The binder covered a largely β-sheet surface of the toxin-antitoxin biofilm protein TabA, where aromatic and aliphatic side chains lay among many glutamates and a few basic residues. It was a 66-residue minibinder that met this surface with two helices and the loop between them. Nothing here was measured: all structures and binding effects were computational predictions.

Target sequence: MIIDVLANMDFYKNLNESLYKGLRFLRETDLAALPVGRYEIDGDAVFALVQEYETHLPEECRWEAHYTYTDIQYIVEGSEKMGWKALNDVVKTEDRPEEDIYFFDAEGDHFVLHAGQFAVFAPQDAHRPGLAVDEPAPVKKVVVKVAM

Starting binder: RDIDYTNWSTADLEVEREELQKLSMEAWFVVSNSINASAEEVVAALRRYKKTHRAYKSVRAVLAAR

Backbone model:
Amino acid sequence: MIIDVLANMDFYKNLNESLYKGLRFLRETDLAALPVGRYEIDGDAVFALVQEYETHLPEECRWEAHYTYTDIQYIVEGSEKMGWKALNDVVKTEDRPEEDIYFFDAEGDHFVLHAGQFAVFAPQDAHRPGLAVDEPAPVKKVVVKVAM
Amino acid sequence: RDIDYTNWSTADLEVEREELQKLSMEAWFVVSNSINASAEEVVAALRRYKKTHRAYKSVRAVLAAR
């Protein structure tokens, strides 16, 4: 798992080529003006999901992990609290392998992302996105999916 | 256009809450998690999410007041 500001992205330039393509897309695109939708960066190897929603109370937020894709979750506007835990043996409450995701109950550490900040969640990272910092509030987020 | 839940029975509200949560989560899945949905499907799902989630919160507020 990584937590950083987009301004520091060049620190990760040599970590993985596809990951860096995702970070470049975030830096080089006017994300505030980009409509909700899916955007190809490098076919299915790297693509972005642009999202707008209201953050949720804890009982509405689930723990999840991915089988294949690594997430770059970047906050464009607003703020979002997220949970993290190093993945161990979990009991799946829902499994959607065709969508590269499964859900489970877990407990872990929580942190807040503000505009200009990103988190990286690889398949070994259990994560719980979508949480309100205080009260539910609007957020614009970009999730870049990276096949590593 | 919003449904007024004020006079619904508690039992009916509990059923509606579960159904709205399910519909809201299904729409949210398309918006936030689906890697297969088209841009058009995502936009449609966002509209469904906003509508069902607003209704879900309304039902919860009525239940909480009882």
């Amino acid at each position: 798992m990584i937590i950083d500001v987009l301004a520091n992205m060049d620190f990760y330039k040599n970590l993985n080529e596809s990951l860096y393509k995702g970070l470049r897309f975030l830096r080089e695109t006017d994300l505030a003006a980009l409509p909700v939708g899916r955007y190809e960066i490098d076919g299915d190897a790297v693509f972005a999901l642009v999202q707008e929603y209201e953050t949720h109370l804890p009982e509405e937020c689930r723990w999840e992990a991915h089988y294949t894709y690594t997430d770059i979750q970047y906050i464009v506007e607003g703020s979002e609290k997220m949970g993290w835990k190093a993945l161990n043996d979990v009991v799946k409450t829902e499994d959607r392998p065709e969508e590269d995701i499964y859900f489970f109950d877990a407990e872990g550490d929580h942190f807040v992302l503000h505009a200009g900040q990103f988190a990286v969640f690889a398949p070994q990272d259990a994560h719980r996105p979508g949480l309100a910092v205080d009260e539910p509030a609007p957020v614009k987020k970009v999730v870049v999916k990276v096949a590593m | 256009r919003d449904i007024d839940y004020t006079n619904w029975s508690t039992a009916d509200l509990e059923v509606e809450r579960e159904e709205l949560q399910k519909l809201s989560m299904e729409a949210w899945f398309v918006v936030s998690n689906s890697i297969n949905a088209s841009a058009e499907e995502v936009v449609a799902a966002l509209r469904r999410y906003k509508k069902t989630h607003r209704a879900y919160k309304s039902v919860r507020a009525v239940l909480a007041a009882r």

Each mutant was built on and compared with the reference, meaning the best design up to that point. Target residues are marked as the target's or TabA's, and all others belong to the binder.

## Mutant 1: positions 28 and 36

Changing tryptophan 28 to histidine and asparagine 36 to threonine was predicted to give tighter binding than the starting design. On the first helix, His28 kept the tryptophan's contact with TabA His56 but left TabA Tyr53, which the binder's Tyr49 picked up. In the loop, Thr36 still gripped TabA Glu99, exchanging a hydrogen bond to the target's Glu98 backbone for one from its own backbone to Glu99. Either replacement could have been responsible, and both were carried forward in the new reference.

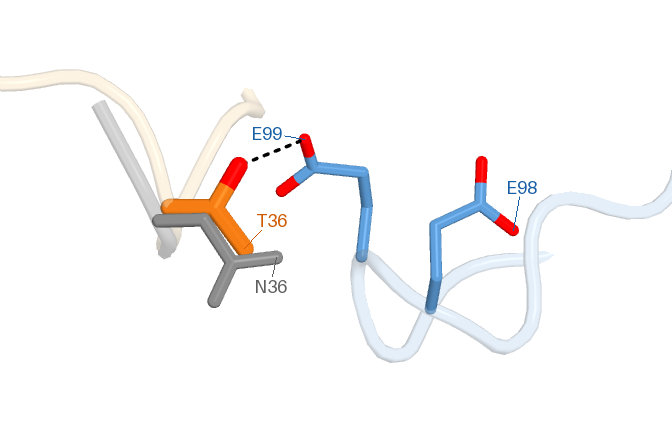
Asparagine 36 to threonine beside TabA Glu98 and Glu99, with the old side chain gray, the new one orange and target residues blue. Here and below, any dashes link polar atoms that lie close in one sampled model; the text goes by what most predictions agree on, which may be fewer bonds.

## Mutant 2: position 27

The binder bearing alanine 27 to leucine performed like the reference in the predictions. Neither side chain made a lasting target contact from this first-helix position. Tyr49 lost its contacts with TabA Tyr53 and Glu54 at no apparent cost, and the reference stayed unchanged.

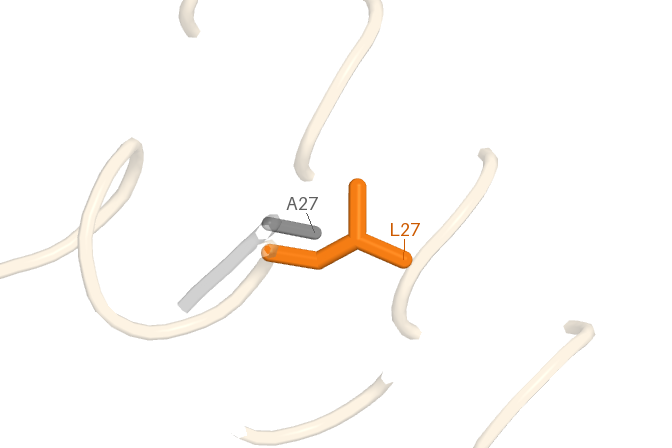
Alanine 27 to leucine, with no target residue near enough to draw.

## Mutant 3: positions 35 and 61

With isoleucine 35 to lysine and alanine 61 to arginine, predicted target engagement was reduced. Ile35 had reached from the loop to TabA Phe47, Tyr69, Glu99 and Lys145. Lysine retained the aromatic contacts and reached TabA Asp100, but lost the packing against Glu99 and Lys145, while the binder's Asn33 lost its hydrogen bond to TabA Glu64. Position 61 had no steady contact either way, so a charge in a partly hydrophobic site seemed the likelier cause.

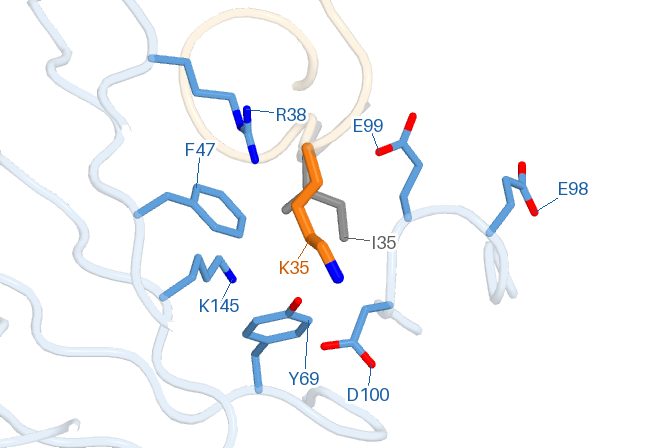
Isoleucine 35 to lysine among TabA Phe47, Tyr69, Asp100 and Lys145.

## Mutant 4: positions 32, 35, 46 and 60

Relative to the reference, serine 32 to threonine, isoleucine 35 to phenylalanine, leucine 46 to valine and arginine 60 to glutamate were together expected to bind far worse. No reliable bound arrangement emerged, so new contacts could not be read. Phenylalanine may have been too bulky for the isoleucine's site, and Glu60 reversed a charge that had paired with TabA Glu59.

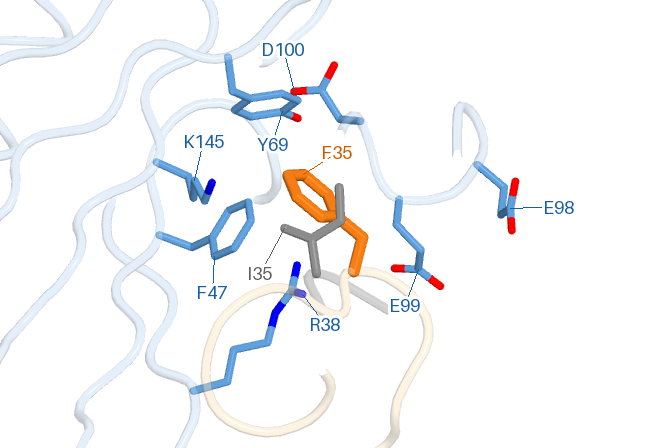
Isoleucine 35 to phenylalanine, with TabA Phe47, Tyr69 and Glu99.

## Mutant 5: positions 32 and 56

Replacing two residues, serine 32 to tryptophan and tyrosine 56 to asparagine, lowered the computed affinity. Trp32 kept the backbone hydrogen bond to TabA Gln51 and spread over the target's Tyr53, Pro129, Gly130 and Lys141. On the second helix, however, Asn56 gave up the tyrosine's packing against TabA Glu60, and the links from Tyr49 to TabA His56 and Arg60 to TabA Glu59 disappeared. Those losses may have outweighed the added packing.

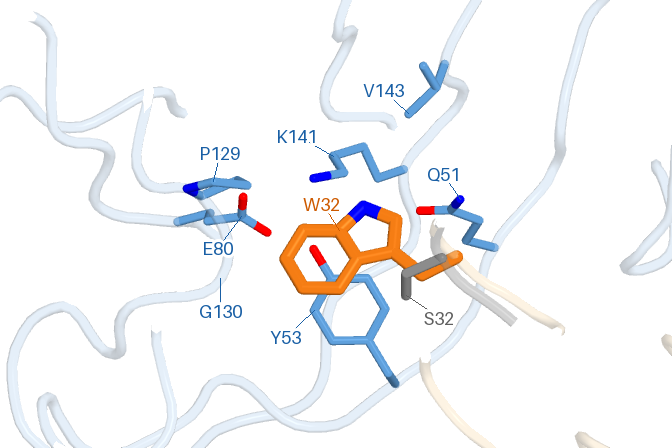
Serine 32 to tryptophan near TabA Gln51, Tyr53, Pro129 and Lys141.

## Mutant 6: positions 35, 36, 57 and 60

Next to the reference, the mutant with isoleucine 35 to glutamine, threonine 36 to histidine, lysine 57 to tyrosine and arginine 60 to serine was predicted to bind much worse. It could not be placed on the target with confidence. Two loop residues holding TabA Glu99 had changed, and the side chains forming salt bridges to TabA Glu54 and Glu59 were gone, plausibly weakening two anchors at once.

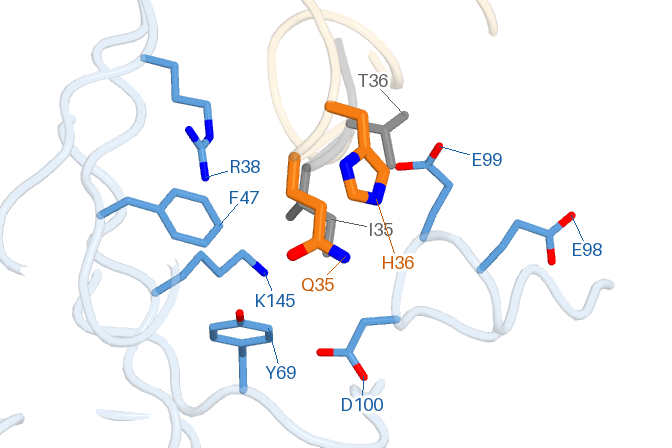
Isoleucine 35 to glutamine and threonine 36 to histidine, with TabA Phe47, Tyr69 and Glu99.

## Mutant 7: positions 25, 28, 31 and 53

The variant with methionine 25 to aspartate and histidine 28, valine 31 and histidine 53 all to tyrosine was expected to bind less tightly. Each tyrosine found a partner, respectively TabA His56, Tyr53 and Glu60. But Asp25 lost the methionine's contact with TabA Arg62, and the binder's Tyr49 and Tyr56 lost their own packing. The new rings may simply have displaced existing ones.

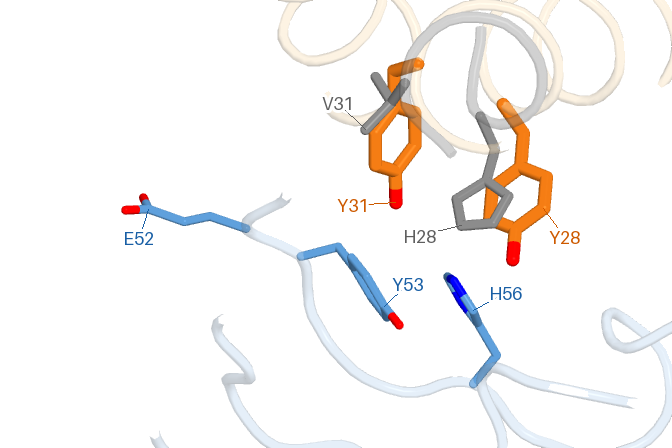
Histidine 28 and valine 31 to tyrosine beside TabA Glu52, Tyr53 and His56.

## Mutant 8: position 35

The binder bearing isoleucine 35 to asparagine underperformed the reference in predicted binding. Asn35 still touched TabA Phe47 and hydrogen-bonded to TabA Glu99, but no longer packed against the target's Tyr69, Glu99 or Lys145. His28 and Asn33 also lost contacts, although Tyr56 gained a hydrogen bond. This lone replacement suggested that a small amide could not substitute for branched hydrocarbon here.

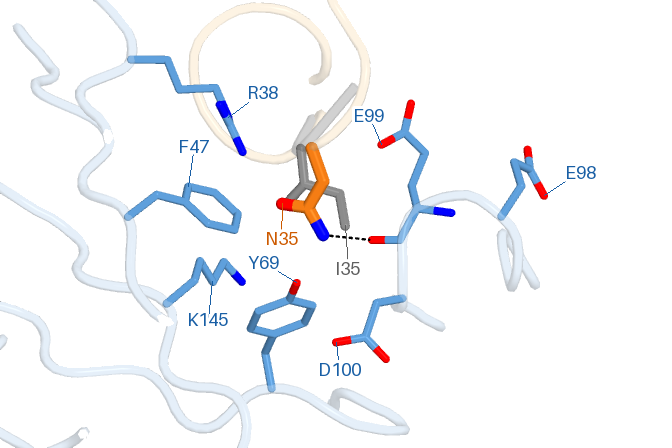
Isoleucine 35 to asparagine among TabA Phe47, Tyr69, Glu99 and Lys145.

## Mutant 9: positions 19, 21, 27 and 29

With glutamate 19 to arginine, glutamine 21 to leucine, alanine 27 to leucine and phenylalanine 29 to aspartate, all on the first helix, modelled engagement improved greatly. Phe29 had rested against TabA Arg96, Glu99, Ile101 and Phe103. Asp29 kept the Phe103 contact and formed salt bridges with TabA Arg62 and Arg96, despite lying near TabA Glu64. Leu21 added packing against TabA Glu60, while positions 19 and 27 remained without steady contacts.

Elsewhere, Asn33, Val42 and Tyr56 gained contacts, and Ser32 and Ile35 lost some. Charge pairing was an attractive explanation, but the aspartate was never tested alone. All four replacements entered the new reference.

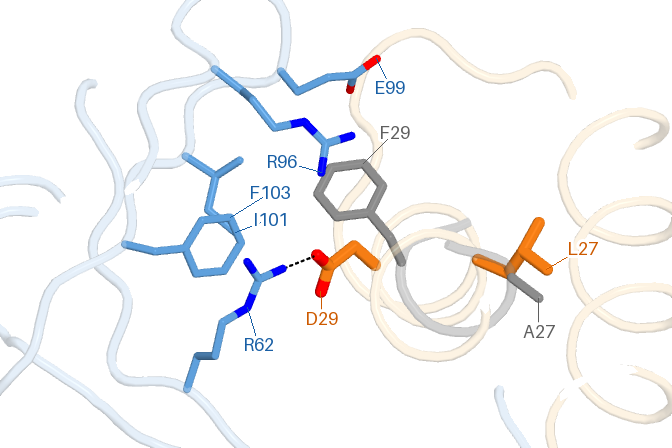
Phenylalanine 29 to aspartate and alanine 27 to leucine, with TabA Arg62, Arg96 and Phe103.

## Mutant 10: positions 34 and 60

Relative to this reference, serine 34 to valine with arginine 60 to methionine was predicted to bind far worse. No trustworthy complex was obtained. Valine lacked the hydroxyl with which Ser34 had bonded to TabA Glu99, whereas Arg60 had by now only grazed the target. That pointed toward the loop, though losing a positive charge near an acidic surface could also have mattered.

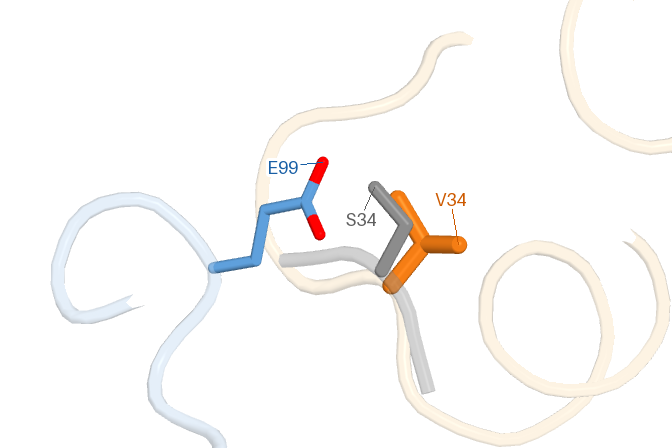
Serine 34 to valine, with TabA Glu99.

## Mutant 11: positions 28, 29, 32 and 46

Histidine 28 to aspartate, aspartate 29 to glutamate, serine 32 to alanine and leucine 46 to alanine together lowered the predicted affinity. Asp28 lost the ring's packing against TabA Tyr53 and His56, and Ala46 scarcely reached TabA Val36. Position 32 stayed marginal. Glu29 lay against TabA Ile101 and Phe103 without either salt bridge, hinting that side-chain length mattered as well as charge.

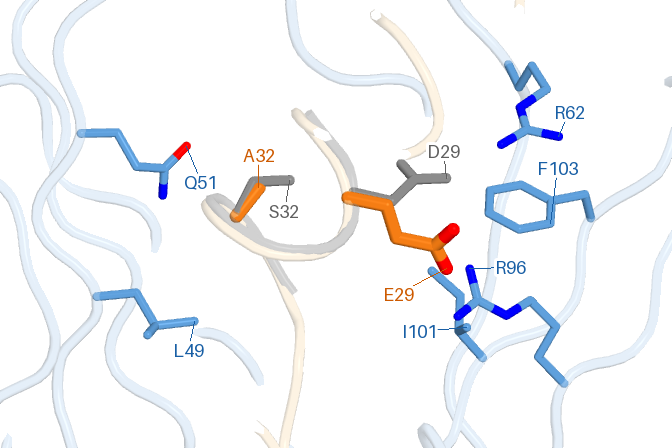
Aspartate 29 to glutamate and serine 32 to alanine, with TabA Gln51, Arg62, Arg96 and Phe103.

## Mutant 12: positions 31, 35, 53 and 57

Next to the reference, the mutant with valine 31 to leucine, isoleucine 35 to glutamine, histidine 53 to aspartate and lysine 57 to glutamate was computed to bind far worse. Its position on the target was uncertain. His53 and Lys57 had paired with TabA Glu60 and Glu54, so acids there probably brought repulsion. The hydrophobic Ile35 was also gone, and the valine resting on TabA Gln51 had been enlarged.

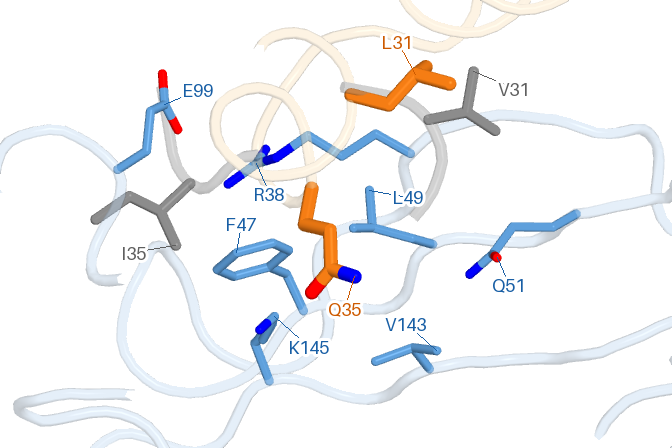
Isoleucine 35 to glutamine and valine 31 to leucine, overlaid on the reference's pose, with TabA Phe47, Gln51 and Glu99.

## Mutant 13: positions 32, 49, 50 and 60

The variant with serine 32 to threonine, tyrosine 49 to glycine, lysine 50 to glutamate and arginine 60 to glutamate was expected to bind much less tightly. The binder shifted, and although Thr32 engaged TabA Gln51 and Tyr53, the other three new residues made no lasting contact. Glycine removed the hydrogen bond to TabA His56 and may have loosened the second helix, while two charge reversals probably suited the acidic surface poorly.

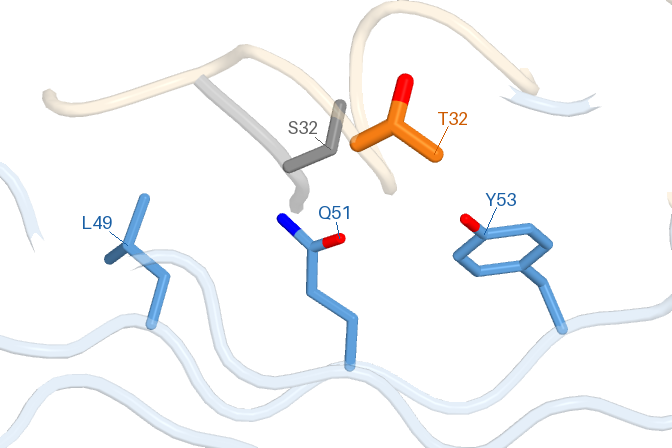
Serine 32 to threonine beside TabA Leu49, Gln51 and Tyr53.

## Mutant 14: positions 33 and 39

The binder bearing asparagine 33 to isoleucine and alanine 39 to serine fell short of the reference in the predictions. At the end of the first helix, Asn33 had hydrogen-bonded to both TabA Glu64 and Lys145, as an amide can donate and accept. Isoleucine offered only packing, against TabA Ile101 and Phe103. New contacts, including a bond from Ser39 to the backbone of TabA Arg38, apparently did not compensate.

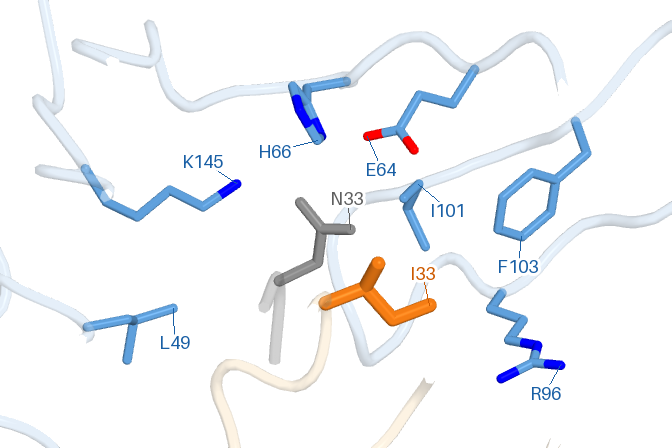
Asparagine 33 to isoleucine among TabA Glu64, Ile101, Phe103 and Lys145.

## Mutant 15: positions 33 and 34

With asparagine 33 to threonine and serine 34 to aspartate, predicted engagement fell sharply. Thr33 kept the bond to TabA Lys145 but not to TabA Glu64. Asp34 put a negative charge where a hydroxyl had bonded to TabA Glu99, and the binder's Ile35 and Thr36 each lost a hydrogen bond to that glutamate. Repulsion plausibly unsettled the whole loop.

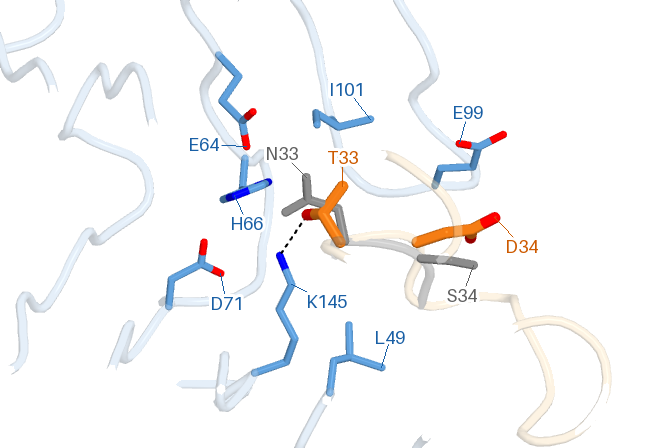
Asparagine 33 to threonine and serine 34 to aspartate near TabA Glu64, Glu99 and Lys145.

## Mutant 16: position 46

Relative to the reference, leucine 46 to aspartate was predicted to bind far better. On the second helix, Asp46 packed against TabA Val36 as leucine had. Lys50 gained a hydrogen bond to the backbone of TabA Glu52, while Asp29 left TabA Phe103. The aspartate may have oriented Lys50, one helical turn away, but the contacts did not fully explain so large a gain. The replacement was kept.

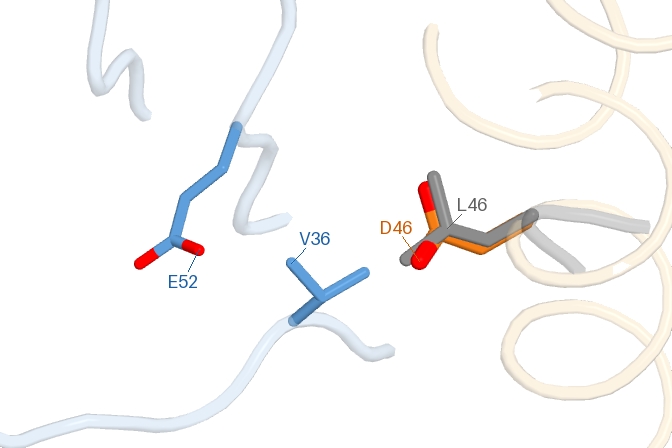
Leucine 46 to aspartate, with TabA Val36 and Glu52.

## What the predictions favored

Mutant 16 was the best design overall, combining its replacement with those of mutants 1 and 9. Its predicted binding was far better than the starting binder's, and its interface was modelled with confidence.

Final binder: RDIDYTNWSTADLEVERERLLKLSMELHDVVSNSITASAEEVVAADRRYKKTHRAYKSVRAVLAAR

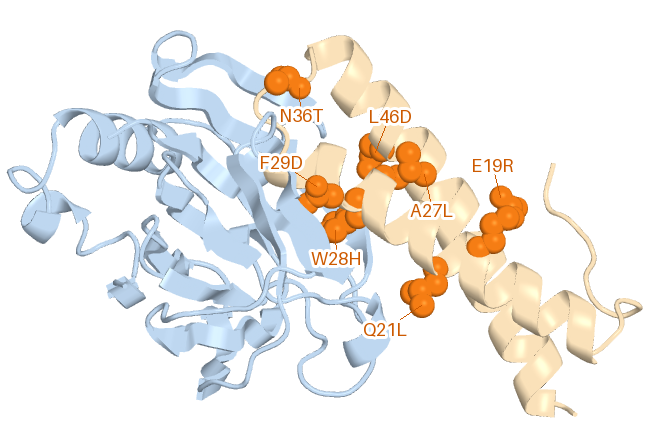
The final complex, with TabA pale blue, the binder pale orange and side chains that differ from the start as orange spheres.

The predictions favored a loop built around TabA Glu99, with small hydroxyl side chains at binder positions 34 and 36 and isoleucine at 35 against TabA Phe47 and Tyr69. On the first helix, they favored asparagine at 33 between TabA Glu64 and Lys145, aspartate at 29 facing TabA Arg96, histidine at 28 against TabA Tyr53 and His56, and hydrophobic side chains at 21, 25 and 31.

On the second helix, they favored aspartate at 46, with Tyr49, Lys50, His53, Tyr56 and Lys57 offering hydrogen bonds and positive charge to the target's acidic stretch from Glu52 to Glu60. Only the preferences at 35 and 46 rested on single replacements, and the others were inferred from contacts and grouped changes. On that evidence, the things to avoid were a polar or charged side chain at 35, an acid at 34, loss of the amide at 33 or the rings at 49 and 56, and acids at 50, 53, 57 or 60.